# Fitting a nanobody to a DUF4124 domain-containing protein

This site on a gammaproteobacterial DUF4124 domain-containing protein posed a problem of mixed chemistry. Its helices and loop carry acidic, basic and hydrophobic side chains close together, so a binder has to cover nonpolar surface without burying charges unpaired. The structures here were modeled, so read every effect on binding as a prediction, not a measurement.

Target: MCIRDSPLPPSTPAPTIQQKPADPEQKAIDDKVKQQVAKEEAERKQFCEETRNNLAQLKNNPRVRVDEGKGELRRLGEEERQERIAKAEKAIQENCR

Starting nanobody: EVQLLESGGGEVQPGGSLRLSCAASGFTLSDSDMSWYRQAPGKQREWVSYISEGGKTNYAESVKGRFTISRDNAKNTLYLQMSSLRAEDTAVYYCAKPLRVYSTDPDGKPEYVWGQGTLVTVKP

Computed backbone of the complex, before any changes:
């Protein structure tokens, strides 16, 4: 249906070598892409902020308590604390530079 | 924003099986500790199961051996496989994401983002 005849039906490439000013279908697609990119950037920024905050808590508080989703906080053992520090540092290196 | 949407609840006979799903959006599921909770009529919400960001799991004693928590990172979805269901398992089931993982407040209570819940009814 999107015809190659010149002039084509408006929905595809031919003789218009640049976007038509009022192609609502292409604009809707472009807007969705912009929204998705913005959403992904916001999620990454939130992840990085949260991960940096978590890392600071882990590094600065040897007696840190952790919520593992059981509805109560528990003291984190030193070995487990170091493991979580390493994971947080790796995540920051991989996602937040 | 963080959103959690549970599904898969329904009616089942005692001894039956059911798999609950929790679709997560606004964050990467595998980067977070996640839990299932349930609330039976007239009772307080109680913890059921937990999975860490690293995949370590734990279960309330009342469901151990019968329920399995898991996730599918490609679908960003948490699961609770329930088997050998009993009348006392009748409840609204919620998935939960912690808002704050670490604390130095000895009196602090965990805070969560909750889904809307999915009802599981085990018929007598």
């Amino acid at each position: 249906m999107c015809i190659r005849d010149s002039p084509l039906p408006p929905s595809t490439p031919a003789p218009t070598i640049q976007q038509k000013p009022a192609d609502p279908e292409q604009k809707a697609i472009d807007d969705k892409v912009k929204q998705q990119v913005a959403k992904e950037e916001a999620e990454r920024k939130q992840f990085c902020e949260e991960t940096r905050n978590n890392l600071a808590q882990l590094k600065n508080n040897p007696r840190v308590r952790v919520d593992e989703g059981k509805g109560e906080l528990r003291r984190l053992g030193e070995e487990e604390r170091q493991e979580r520090i390493a994971k947080a540092e790796k995540a920051i290196q991989e996602n937040c530079r | 924003e963080v959103q959690l949407l549970e599904s898969g609840g329904g009616e089942v006979q005692p001894g039956g099986s059911l798999r609950l799903s929790c679709a997560a959006s606004g964050f990467t599921l595998s980067d977070s500790d996640m839990s299932w909770y349930r609330q039976a009529p007239g009772k307080q919400r109680e913890w059921v199961s937990y999975i860490s960001e690293g995949g370590k799991t734990n279960y309330a004693e009342s469901v151990k051996g019968r329920f399995t928590i898991s996730r599918d990172n490609a679908k960003n979805t948490l699961y609770l496989q329930m088997s050998s269901l009993r009348a006392e398992d009748t409840a609204v089931y919620y998935c939960a994401k912690p808002l704050r993982v670490y604390s130095t407040d000895p009196d602090g209570k965990p805070e969560y983002v909750w889904g809307q819940g999915t009802l599981v009814t085990v018929k007598p």

Numbering is sequential along each chain, with no antibody scheme, and residues belong to the binder unless marked as the target's. Each candidate was built on and compared with the running best, initially the starting nanobody.

## CDR3 along the target loop

For binding to the target, Ser103 to Asn with Tyr112 to Asp was predicted to be harmful. Ser103 had made a backbone hydrogen bond with target Arg65, and Tyr112 had packed against and hydrogen-bonded to target Asp67. The candidate could not be placed reliably, so repulsion between the aspartates was only a plausible explanation.

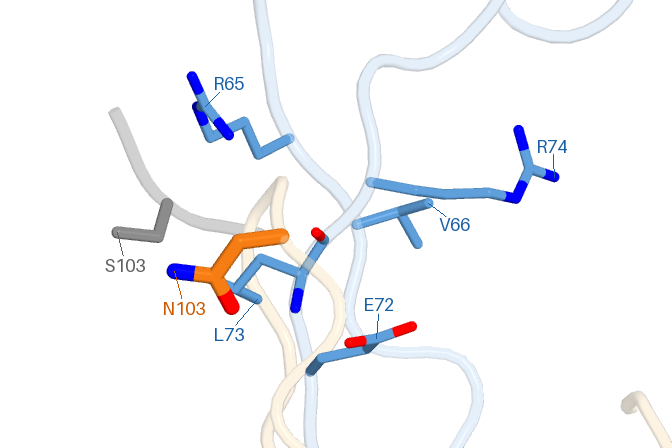
Ser103 to Asn, overlaid on the earlier pose near target Arg65 and Leu73, with the old side chain gray, the new one orange and target residues blue. Here and below, any dashes link polar atoms that lie close in one sampled model; some don't hold up in repeat predictions, and the text doesn't count them.

## CDR1 and CDR2 at the helices

The short version for Asp31 to Arg with Gly54 to Tyr: likely much better binding. Arg31 kept the contact with target Phe47 and added a hydrogen bond to target Asn95. Tyr54 lay against target Lys87, which glycine had only grazed, while Glu53 lost its salt bridge to that lysine. Either larger side chain could have helped by reaching farther across the helices, and both were carried forward.

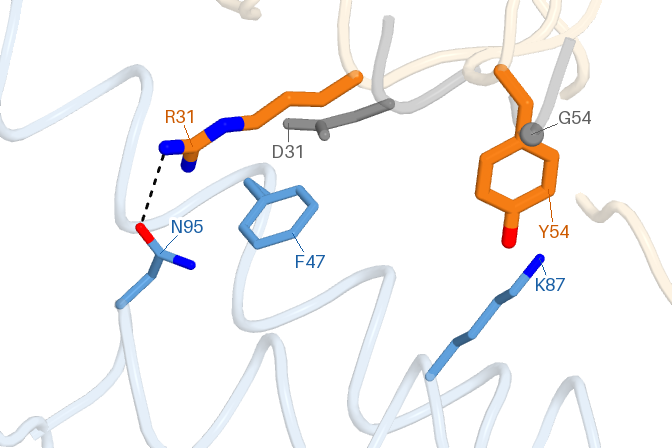
Asp31 to Arg and Gly54 to Tyr, with target Phe47, Lys87 and Asn95.

Computed for Glu53 to Leu: tighter binding to the target. Neither residue made a persistent target contact, so contacts did not explain the gain, though shedding a charge that had lost its partner may have helped. Leu53 joined the running best.

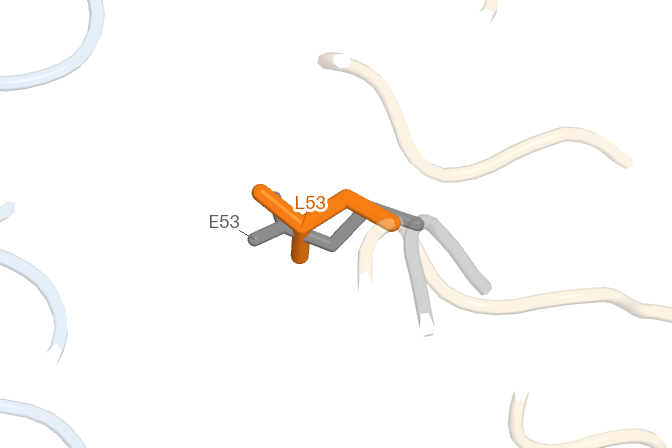
Glu53 to Leu, with no target residue near enough to draw.

## Around target Asp67

Here's the takeaway for Pro98 to Lys: predicted binding deteriorated sharply. This CDR3 proline had only brushed target Asp67, whereas lysine packed against it and hydrogen-bonded to its backbone. Hydrogen bonds appeared elsewhere too, so the loss may instead have reflected proline's role in shaping CDR3.

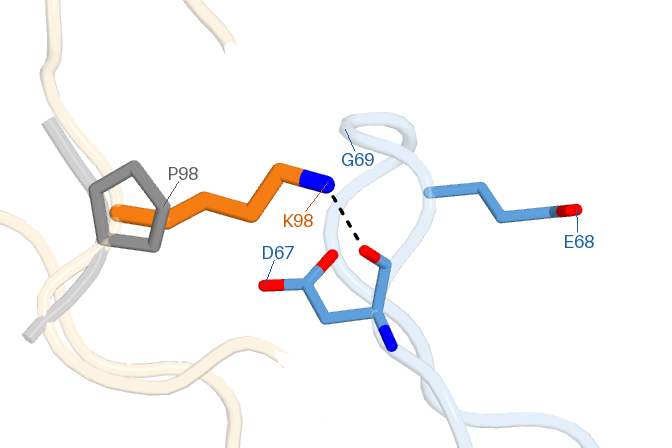
Pro98 to Lys, beside target Asp67, Glu68 and Gly69.

Modeled binding, given Asp33 to Tyr and Val101 to Ser, dropped steeply. Asp33 in CDR1 had lightly touched target Asp67, and Val101 in CDR3 had paired backbones with it. No trustworthy pose emerged to show what went missing.

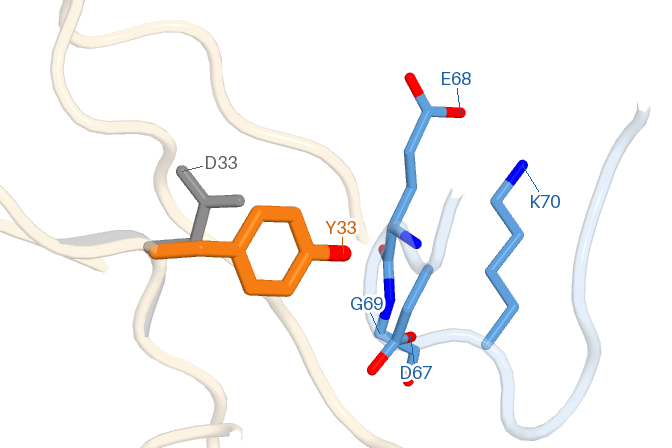
Asp33 to Tyr, overlaid on the earlier pose near target Asp67 through Lys70.

For binding to the target, Ser35 to Arg with Val101 to Leu was predicted to be very harmful. Ser35 in CDR1 had skimmed target Gly69, and arginine added a salt bridge to target Asp67. Leu101 reached target Asn54 but lost the backbone bond to target Asp67, so the added bulk may have disturbed the alignment of the loops.

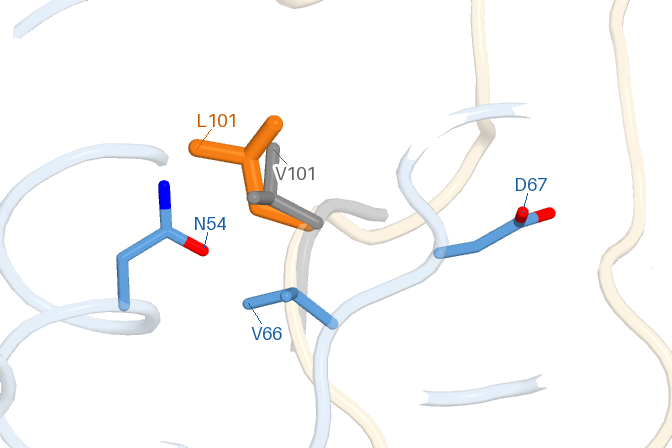
Val101 to Leu, with target Asn54, Val66 and Asp67.

The short version for Tyr50 to Arg with Asn58 to Trp, both in CDR2: likely far worse binding. Arg50 retained tyrosine's contacts with target Glu68 and Gly69 and gained a salt bridge to target Asp67. Position 58 merely shifted a glancing contact from target Lys70 to target Glu68. The contacts did not account for the loss, though stripping water from arginine can cost more than a salt bridge repays.

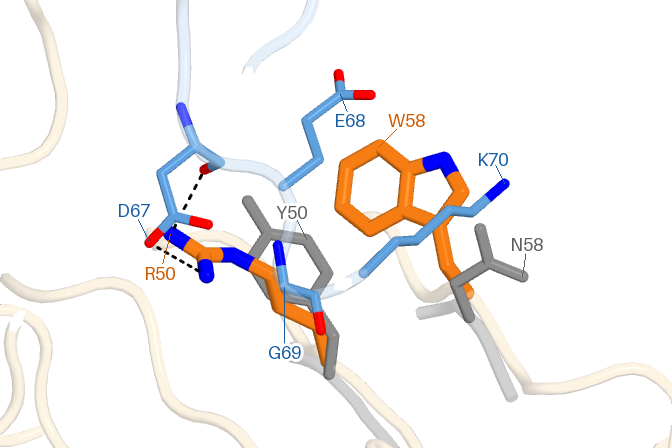
Tyr50 to Arg and Asn58 to Trp, along target Asp67 through Lys70.

## CDR3 between helix and loop

Computed for Tyr102 to Glu with Ser103 to Trp: much weaker binding. Tyr102 had nestled among target Asn54, Gln57, Leu58, Val64, Val66, Leu76 and Arg84, hydrogen-bonding to the last. Glutamate kept only target Asn54, Leu58 and Val64, and its charge probably suited that partly greasy patch poorly. Trp103 preserved the backbone bond and added packing, while Lys97 lost its salt bridge to target Glu50.

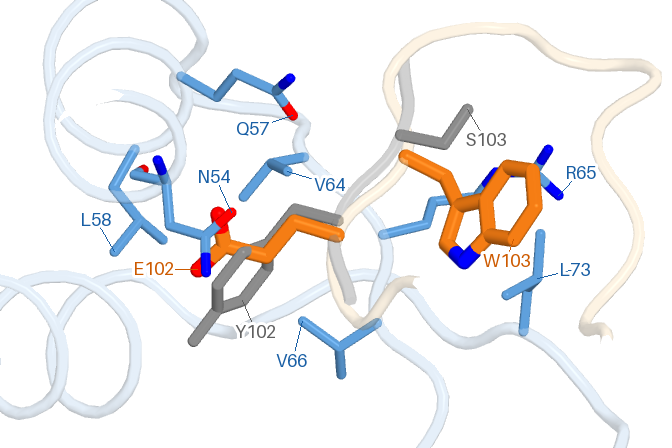
Tyr102 to Glu and Ser103 to Trp, with target Leu58, Val64, Arg65 and Leu73.

Here's the takeaway for Arg100 to Met with Tyr102 to Asn: expected binding deteriorated. Position 100 stayed marginal to the interface. Asn102 hydrogen-bonded to the backbone of target Asn54 and touched target Val64, but gave up most of the ring's packing, again suggesting that the patch needed filling. The Lys97 salt bridge also went.

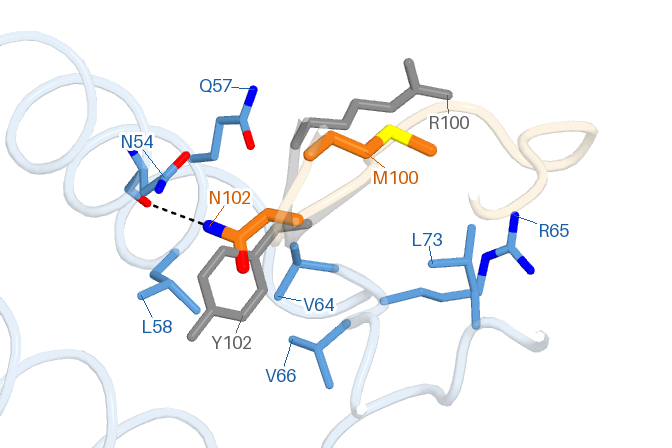
Arg100 to Met and Tyr102 to Asn, with target Asn54, Val64 and Leu73.

Predicted binding, given Pro110 to His, stayed about level. Proline had rested against target Asp67, Gly71 and Glu72. Histidine kept the first and traded the others for target Leu73, apparently an even exchange, and the running best retained proline.

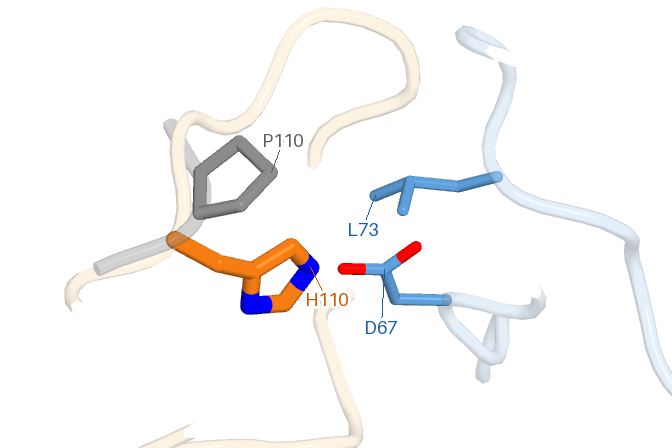
Pro110 to His near target Asp67 and Leu73, with the old binder overlaid on the new pose.

For binding to the target, Ser35 to Thr with Val101 to His was computed to be very harmful. The light touch on target Gly69 and the backbone bond to target Asp67 both survived, although Lys97 lost its salt bridge. Contacts at the substituted positions offered little explanation.

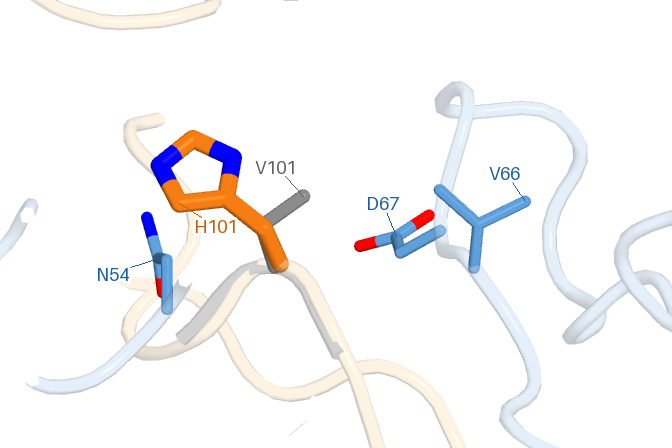
Val101 to His, with target Asn54, Val66 and Asp67.

The short version for Asp33 to Ser with Ser103 to Ile: likely much worse binding. The original residues had grazed target Asp67 and paired backbones with target Arg65, respectively. A branched side chain might have hindered that pairing, but the candidate's placement was too uncertain to tell.

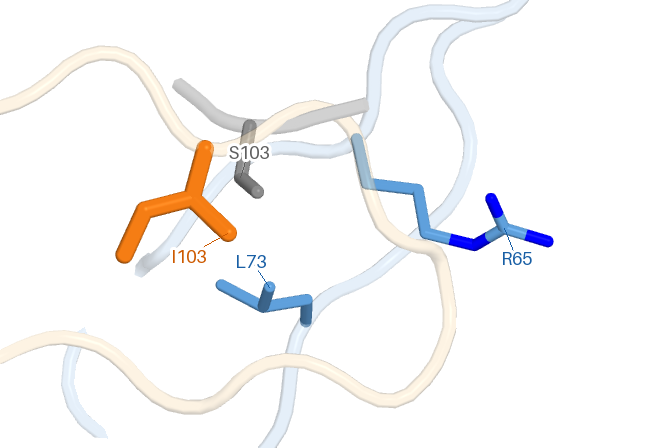
Ser103 to Ile, overlaid on the earlier pose near target Arg65 and Leu73.

Computed for Tyr54 to Phe with Ser103 to Thr: far weaker binding. Phe54 still lay against target Lys87 and added target Arg84, while Thr103 kept the backbone bond and added target Leu73. The contacts left this unexplained, and either the missing hydroxyl or the extra methyl could have been responsible.

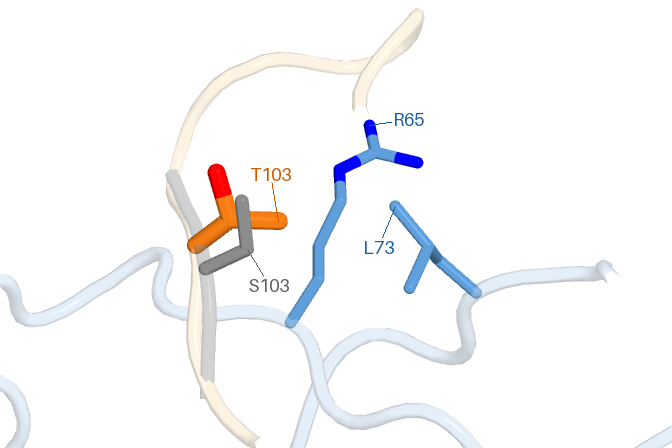
Ser103 to Thr, beside target Arg65 and Leu73.

## The flanks of CDR1 and CDR3

Here's the takeaway for Arg31 to Trp with Gly108 to Leu: predicted binding improved. Trp31 gave up the hydrogen bond to target Asn95 but covered target Arg44 as well as Phe47. Leu108 packed against target Leu73, which glycine had scarcely reached. Thr28 gained a hydrogen bond to target Glu43, Tyr37 engaged the target loop further, and the Lys97 salt bridge disappeared. Extra nonpolar burial at either position could explain the gain, and both substitutions entered the running best.

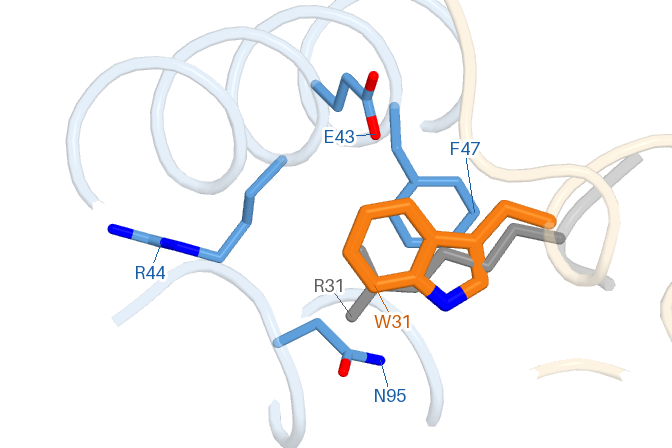
Arg31 to Trp, with target Glu43, Arg44, Phe47 and Asn95.

Modeled binding, given Thr28 to Asn and Pro110 to Gly, stayed roughly level. Asn28 lost the hydrogen bond to target Glu43, and Gly110 replaced proline's packing with a backbone bond to target Gly71. Both positions seemed tolerant, unless their effects canceled, and neither substitution was kept.

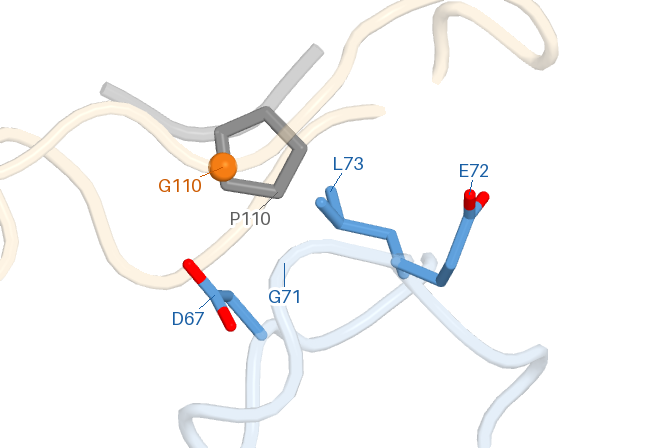
Pro110 to Gly, with target Asp67, Gly71, Glu72 and Leu73.

## The acidic stretch of the target loop

For binding to the target, Asp33 to Gly with Val101 to Tyr was predicted to be very harmful. Gly33 lost the faint contact with target Asp67, while Tyr101 kept its backbone bond there. Neighboring Tyr102 lost a backbone hydrogen bond to target Gln57, perhaps because the larger residue nudged CDR3.

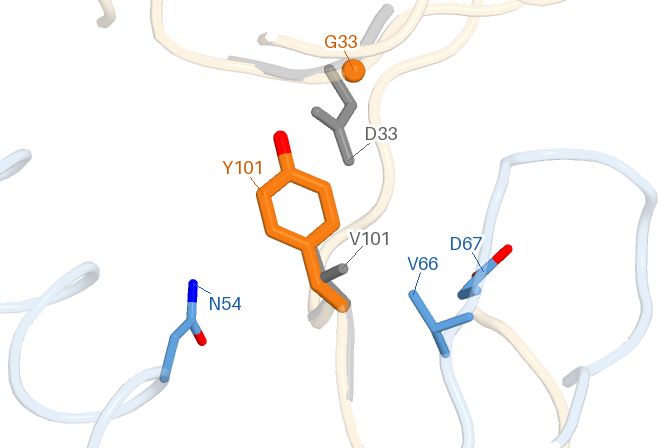
Asp33 to Gly and Val101 to Tyr, with target Asn54, Val66 and Asp67.

The short version for Asn58 to Gln: likely no real change. Asparagine had hardly reached target Lys70, whereas glutamine hydrogen-bonded to it and to target Glu68. Trp47 lost its packing against target Gly69. The new bonds may simply have replaced bonds to water, and Asn58 stayed.

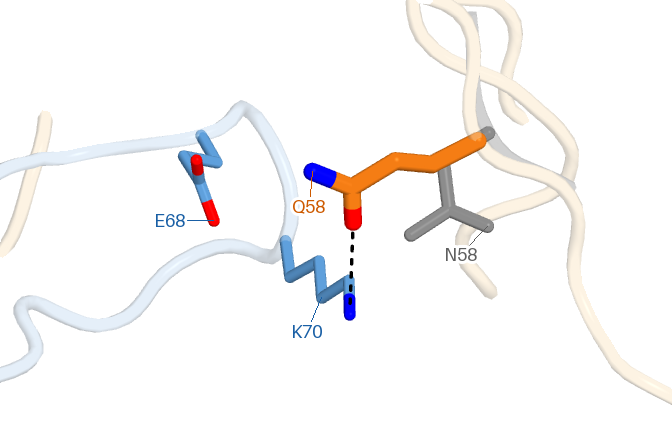
Asn58 to Gln, with target Glu68 and Lys70.

## What this target wants

The best design overall came from the candidate that added Trp31 and Leu108 to Leu53 and Tyr54. It was predicted to bind far better than the start, with a confidently modeled interface.

Final nanobody: EVQLLESGGGEVQPGGSLRLSCAASGFTLSWSDMSWYRQAPGKQREWVSYISLYGKTNYAESVKGRFTISRDNAKNTLYLQMSSLRAEDTAVYYCAKPLRVYSTDPDLKPEYVWGQGTLVTVKP

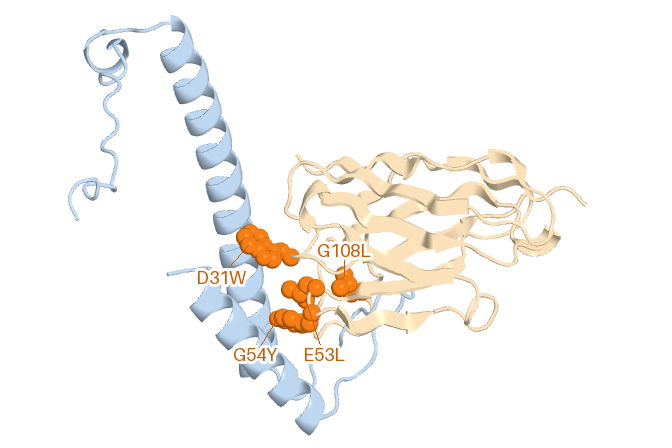
The final complex, with the target pale blue, the binder pale orange and side chains that differ from the start as orange spheres.

The predictions favored a CDR3 that paired backbones with target Asp67 and Arg65 through compact Val101 and Ser103, with aromatic Tyr102 filling the patch around target Leu58 and Val64. Tyr112, Tyr50 and the framework's Tyr37 and Trp47 lined the target loop. Around that core, they favored large side chains at 31 and 54 against the helices, leucine at 108 against target Leu73, and leucine over glutamate at 53. Positions 28 and 110 appeared more forgiving, and 58 accepted glutamine.

Every candidate that altered Asp33, Val101, Tyr102 or Ser103 was predicted to bind worse, although none isolated those substitutions. The predictions also argued against crowding target Asp67 with new positive charge: candidates carrying it at 35, 50 or 98 gained contacts yet fared far worse.